# Nanobody design against an archaeal TfoX N-terminal domain

A methionine in a loop of the target, an archaeal TfoX N-terminal domain-containing protein, lay among the CDR2 side chains of the starting nanobody. The binder's CDR1 met a glycine-rich loop, while its CDR3 reached a strand and the end of the target chain. All structures and binding effects here were computed, and none has been tested experimentally.

Target sequence: MPSGANSLEKVRSVLPEITARKMMGEYLLYMDGILFGGIYDDRLLLKITKASSTMLKEYDSALPYDGGGEMILFSEPYDEELLKKVVMAMVPELRK

Starting nanobody: EVQLVESGGGLVQAGGSLRLSCVASGITIDHNEMAWYRQPPGNERDWVATIMGSRTEYADSVKGRFTVSRDNAKNTLYLQMNSLEPEDTATYYCWDGDRQIWGQGTLVTVSS

Numbering is sequential along each chain, without an antibody scheme. Each candidate was built from and compared with the parent sequence, the best design up to that point.

## 1. Gly97 to Asp

It was through Gly97 to Asp in CDR3 that the binder was modified, and its predicted affinity fell sharply. The glycine backbone had hydrogen-bonded to target Tyr30. The candidate could not be placed reliably, perhaps because this close approach left little room for a side chain.

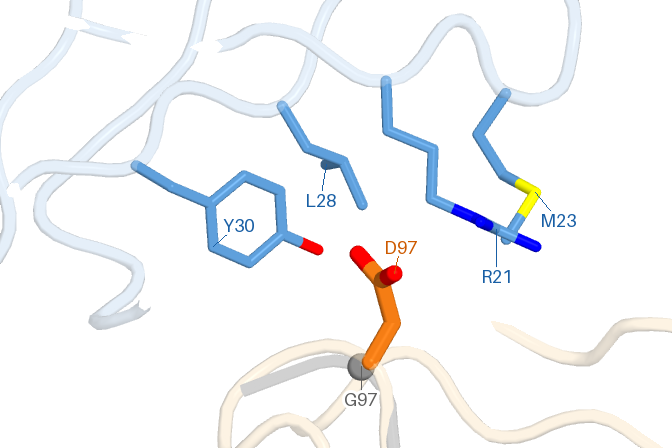
Gly97 to Asp overlaid on the parent pose near target Arg21, Leu28 and Tyr30, with the old residue gray, the new orange and the target blue. These views use one predicted model apiece and draw its polar contacts as dashes; the text follows the consensus of the predictions, so the two can differ.

## 2. Arg99 to Asp

As a result of Arg99 to Asp in CDR3, much predicted affinity was lost. Arginine had hydrogen-bonded to the backbone of target Arg95 and Lys96. Aspartate is short and cannot donate such bonds, which may explain why no dependable complex emerged.

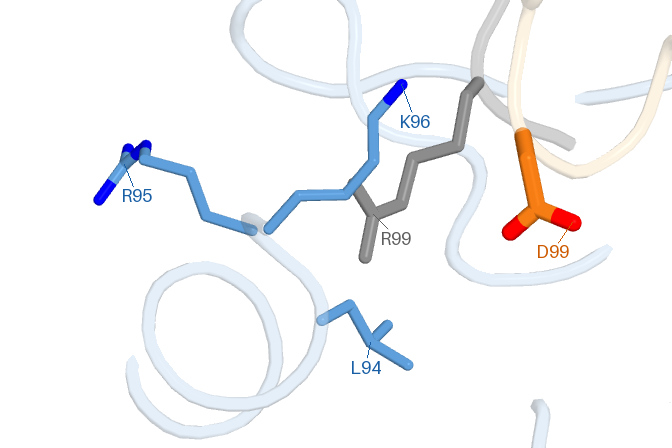
Arg99 to Asp beside target Leu94, Arg95 and Lys96.

## 3. Thr50 to Trp and Arg99 to Lys

The outcome of Thr50 to Trp in CDR2 with Arg99 to Lys was a large loss in modeled engagement. Threonine had rested against target Met23 and Met24. The pose became uncertain, and either tryptophan's bulk or lysine's more limited hydrogen bonding could have been responsible.

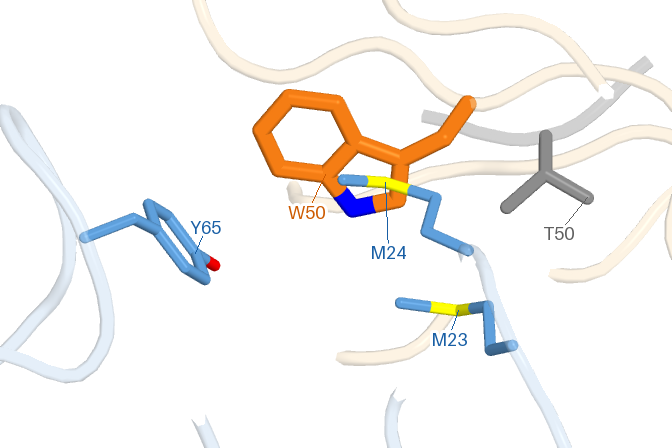
Thr50 to Trp near target Met23, Met24 and Tyr65.

## 4. Arg55 to Asp

Change: Arg55 to Asp in CDR2. Predicted hold on the target: far looser. Arginine had hydrogen-bonded to the backbone of target Met24 and lain against Met24 and Tyr65. Aspartate probably lacked the reach and donor groups to replace it, and no clear binding mode remained.

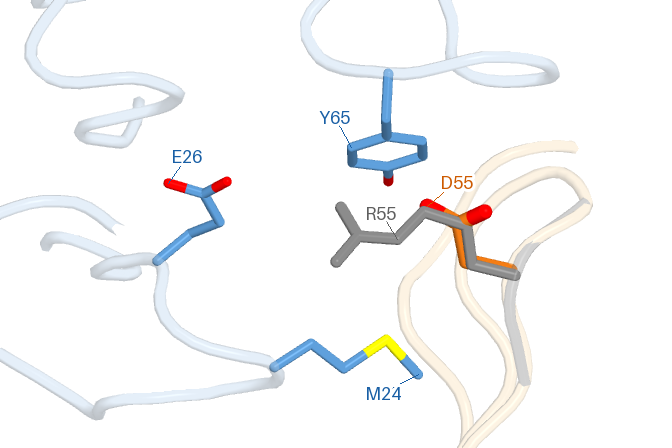
Arg55 to Asp overlaid on the parent pose near target Met24, Glu26 and Tyr65.

## 5. Ile51 to Tyr

With Ile51 to Tyr in CDR2, predicted affinity dropped steeply. Isoleucine had only grazed target Met24, so contacts did not explain the unreliable pose. This position usually faces the nanobody core, where tyrosine might have disturbed the loop's support.

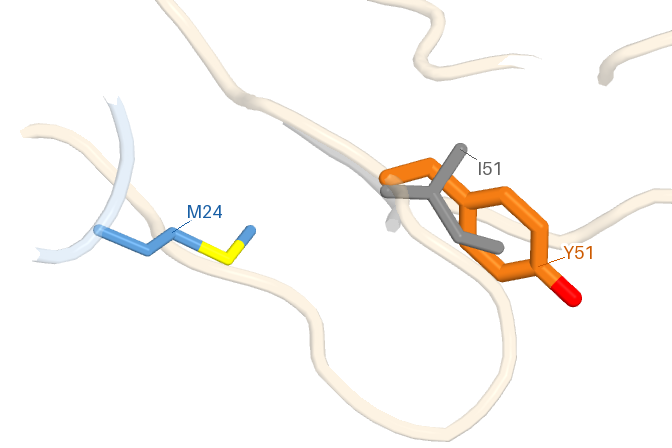
Ile51 to Tyr overlaid on the parent pose near target Met24.

## 6. Met52 to Leu and Arg99 to Glu

Met52 to Leu in CDR2 together with Arg99 to Glu cost much of the expected affinity. The flexible methionine had fitted against target Met24 and Tyr65. Branched leucine may have fitted less well, and glutamate removed the donors at position 99, but the unresolved complex could not be traced to either alone.

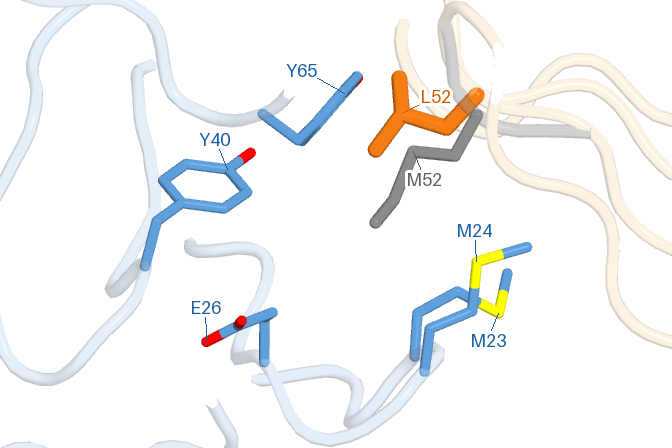
Met52 to Leu overlaid on the parent pose near target Met24, Glu26 and Tyr65.

## 7. Asp30 to Arg and Ser54 to Asp

The outcome of Asp30 to Arg in CDR1 with Ser54 to Asp in CDR2 was an improvement in predicted engagement. Position 30 made no persistent target contact before or after. Position 54 kept its backbone-to-backbone hydrogen bond with target Asp66, while serine's additional bond gave way to packing against that residue. Binder Arg55 also gained a salt bridge to target Glu26. Neither mutation could be credited separately, and both entered the parent sequence.

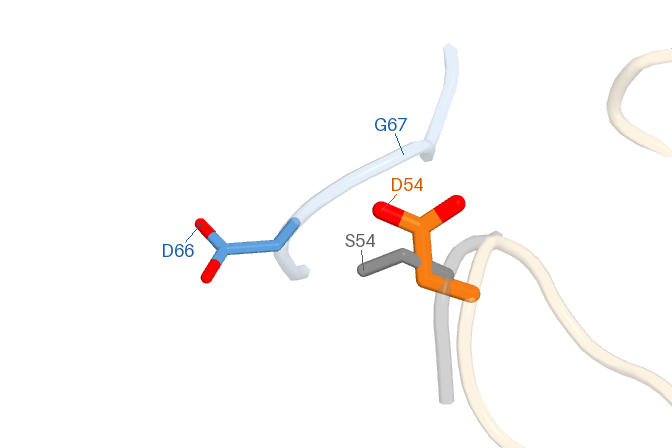
Ser54 to Asp beside target Asp66 and Gly67.

## 8. Asp54 to Asn and Asp98 to Tyr

Change: Asp54 to Asn in CDR2 and Asp98 to Tyr in CDR3. Modeled hold: much looser. Asp54 had bonded to target Asp66 through its backbone, while Asp98 had engaged target Leu35 and Lys47. Both negative charges were removed, and the binder found no convincing placement.

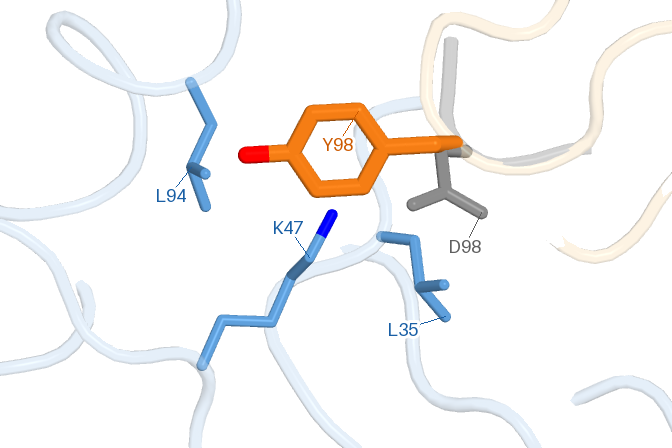
Asp98 to Tyr overlaid on the parent pose near target Leu35, Lys47 and Leu94.

## 9. Gly53 to Arg

The binder was modified through Gly53 to Arg in CDR2, and its computed affinity fell greatly. Glycine had brushed the target loop from Tyr65 to Gly68. A long side chain may have crowded that loop, leaving the pose undetermined.

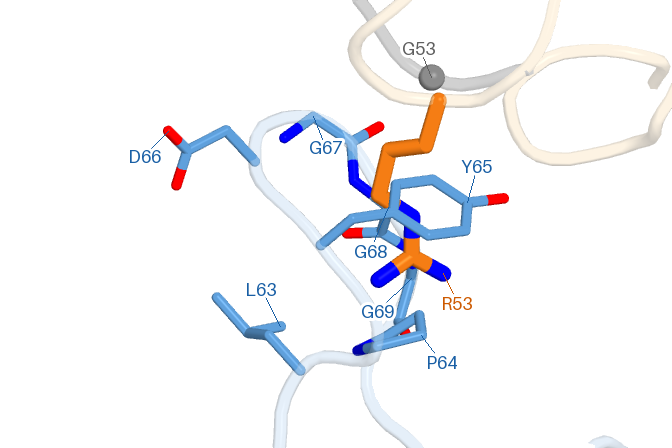
Gly53 to Arg overlaid on the parent pose along target Leu63 to Gly69.

## 10. Gly53 to Leu

As a result of Gly53 to Leu, predicted affinity was greatly reduced. Uncharged leucine also gave no trustworthy arrangement against the target loop, suggesting that space or glycine's backbone freedom mattered more than charge.

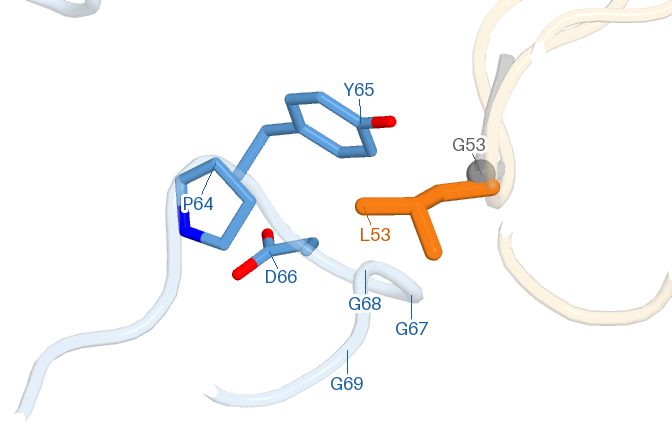
Gly53 to Leu overlaid on the parent pose along target Pro64 to Gly69.

## 11. Asp98 to Tyr

The outcome of Asp98 to Tyr alone was a large loss in predicted engagement, with no settled pose. Aspartate had lain against target Leu35, paired with its backbone and formed a salt bridge to Lys47, which tyrosine cannot do. This mutation was therefore enough to account for candidate 8, leaving the effect of Asn54 unknown.

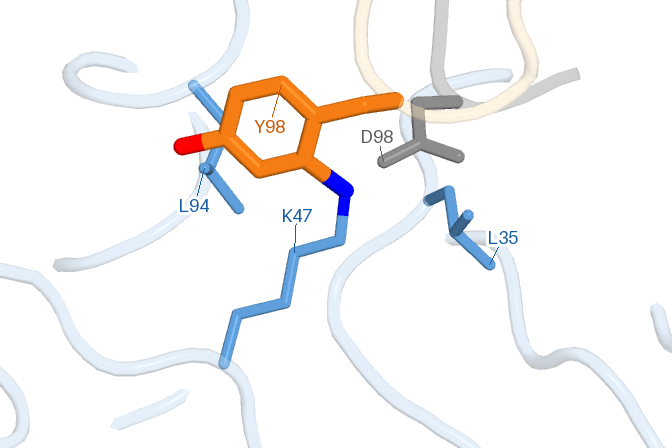
Asp98 to Tyr beside target Leu35, Lys47 and Leu94.

## 12. Arg55 to Lys

Change: Arg55 to Lys. Expected hold: far looser. Arginine had engaged both target Met24 and Glu26. Lysine kept the charge yet yielded no reliable complex, so the broad guanidinium group, which can donate several hydrogen bonds, probably mattered.

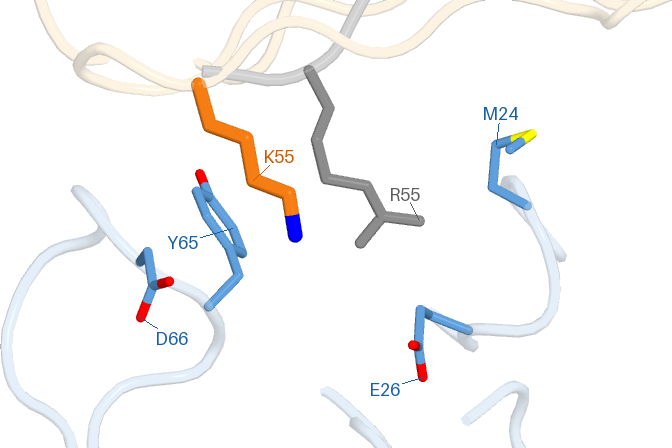
Arg55 to Lys near target Met24, Glu26, Tyr65 and Asp66.

## 13. Gly53 to Arg and Gly97 to Arg

With Gly53 to Arg and Gly97 to Arg combined, predicted affinity fell heavily. The glycines had approached the target's glycine-rich loop and Tyr30, respectively, and the candidate had no well-defined placement. Arg53 had already done this alone, so little could be learned about Arg97.

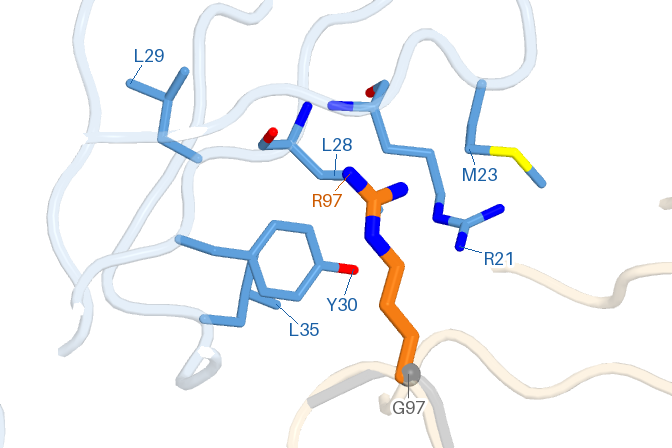
Gly97 to Arg overlaid on the parent pose near target Arg21, Leu28, Tyr30 and Leu35.

## 14. Gly53 to Phe

As a result of Gly53 to Phe, much modeled affinity was lost. The aromatic ring established no dependable fit near target Tyr65, consistent with a position that had little room for any large side chain.

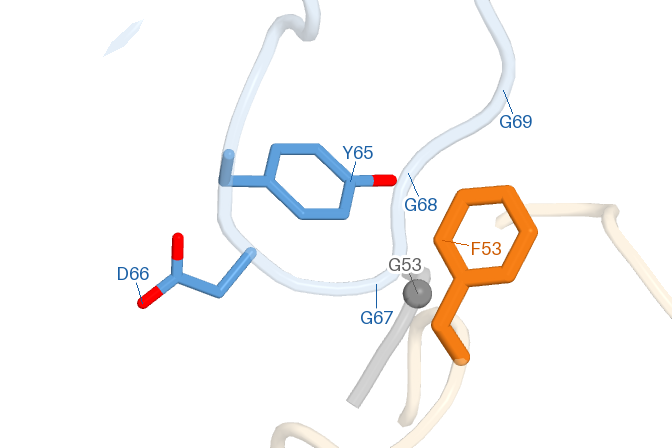
Gly53 to Phe beside target Tyr65 to Gly69.

## 15. His31 to Asp

The outcome of His31 to Asp in CDR1 was a severe loss in predicted engagement. Histidine had lain over target Gly68 and Gly69 and hydrogen-bonded to the Gly69 backbone. The pose became doubtful, plausibly because exposed backbone suited a flat ring with a donor better than a carboxylate.

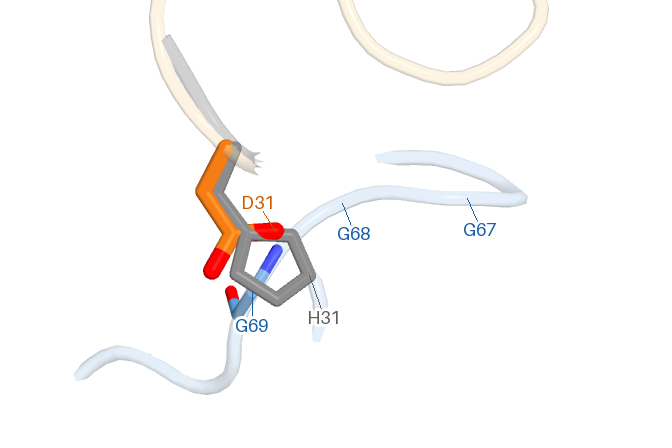
His31 to Asp overlaid on the parent pose near target Gly67, Gly68 and Gly69.

## 16. Asp54 to Trp

Change: Asp54 to Trp. Predicted hold: looser. Tryptophan preserved the backbone bond and packing with target Asp66 and also reached Gly67. These contacts did not explain the decline, although a large hydrophobic ring may have been poorly suited to this polar spot.

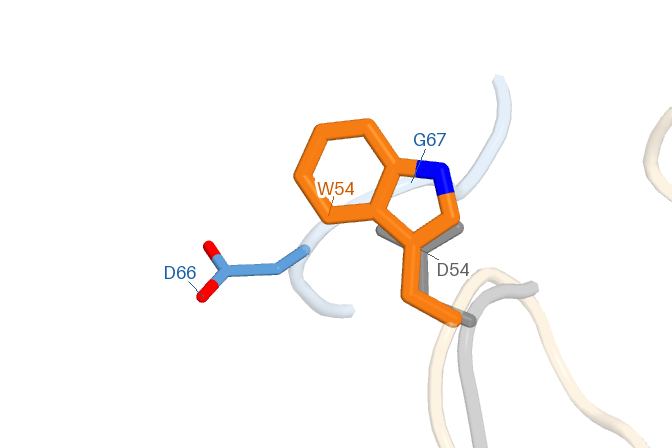
Asp54 to Trp beside target Asp66 and Gly67.

## 17. Thr50 to Met and Trp95 to Tyr

Through Thr50 to Met in CDR2 and Trp95 to Tyr in CDR3, computed affinity fell sharply. Threonine had touched target Met23 and Met24, and tryptophan had lain against target Arg21. Tyrosine offers arginine a smaller aromatic face, but either mutation could have caused the ill-defined pose.

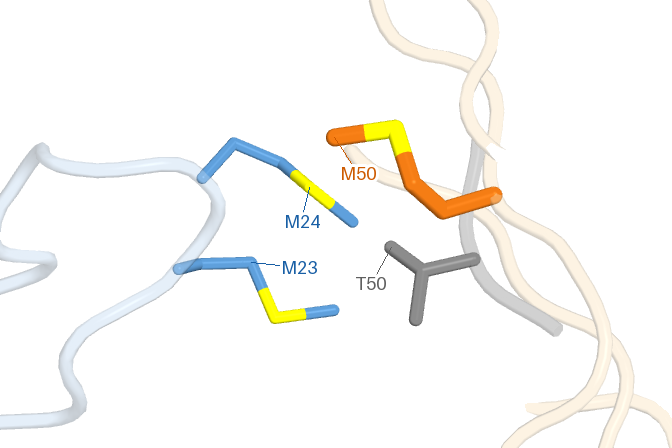
Thr50 to Met beside target Met23 and Met24.

## 18. Thr50 to Glu

As a result of Thr50 to Glu, predicted affinity was gained. Glutamate kept the packing against target Met23 and Met24, presumably through its methylene groups. Binder Glu33 also recovered hydrogen bonds to target Tyr40 and Tyr65 seen in the starting design, so the benefit may have been indirect. Glu50 joined the parent sequence.

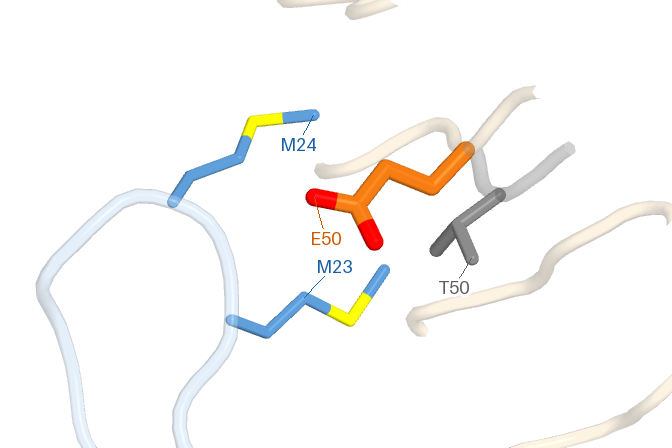
Thr50 to Glu beside target Met23 and Met24.

## 19. Glu33 to Pro

The outcome of Glu33 to Pro in CDR1 was a large improvement in predicted engagement. Proline gave up the hydrogen bonds to target Tyr40 and Tyr65, kept contact with Met23 and Leu28, and added Leu35. Binder Met52 also came to rest against target Glu26. A compact nonpolar ring probably suited this hydrophobic patch better than a charge, and may have stiffened the loop. The mutation was kept.

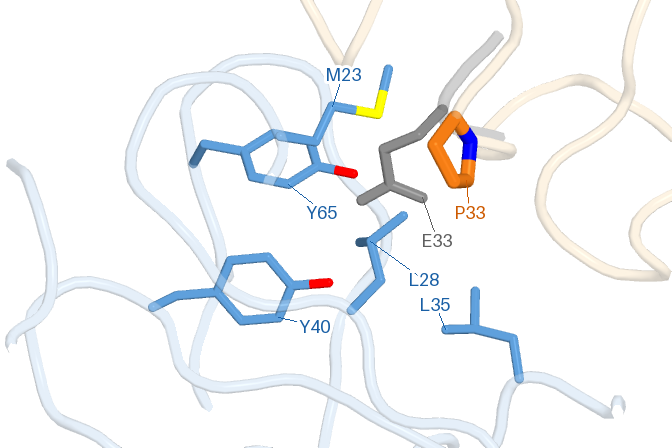
Glu33 to Pro among target Met23, Leu28, Leu35, Tyr40 and Tyr65.

## The resulting design

Candidate 19 was the best overall, carrying Asp30 to Arg, Glu33 to Pro, Thr50 to Glu and Ser54 to Asp. Its interface was modeled with confidence, and it was predicted to bind far better than the starting nanobody.

Final sequence: EVQLVESGGGLVQAGGSLRLSCVASGITIRHNPMAWYRQPPGNERDWVAEIMGDRTEYADSVKGRFTVSRDNAKNTLYLQMNSLEPEDTATYYCWDGDRQIWGQGTLVTVSS

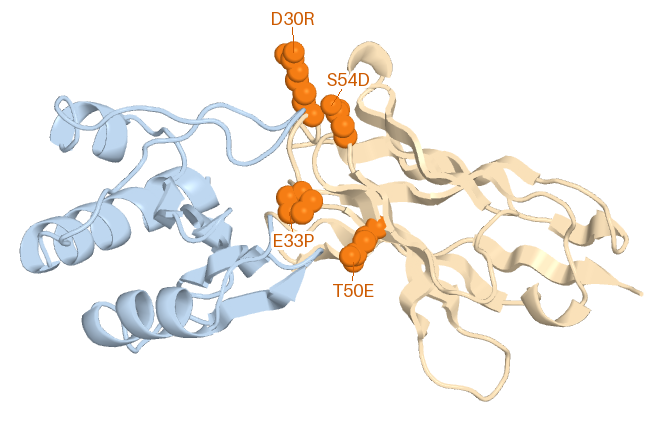
The final complex, with the target pale blue, the binder pale orange and side chains differing from the start as orange spheres.

## What the target wants

The predictions favored a compact nonpolar residue, proline, at binder position 33 against target Met23, Leu28 and Leu35. Around target Met24, they favored Glu50 and Arg55, with Met52 adding packing. Along the glycine-rich loop, the preferred binder residues were histidine at 31, glycine at 53 and aspartate over tryptophan at 54.

In CDR3, the models favored Gly97 against target Tyr30, an acidic Asp98 facing target Lys47, and Arg99 hydrogen-bonding to the target's terminal backbone. Binder Tyr37 and Trp95 met target Arg21, and Gln100 met target Tyr30, though none was varied alone.

The predictions argued against large side chains at binder position 53, tyrosine at 51 or 98, aspartate at 31, 55, 97 or 99, and even the charge-preserving lysine at 55.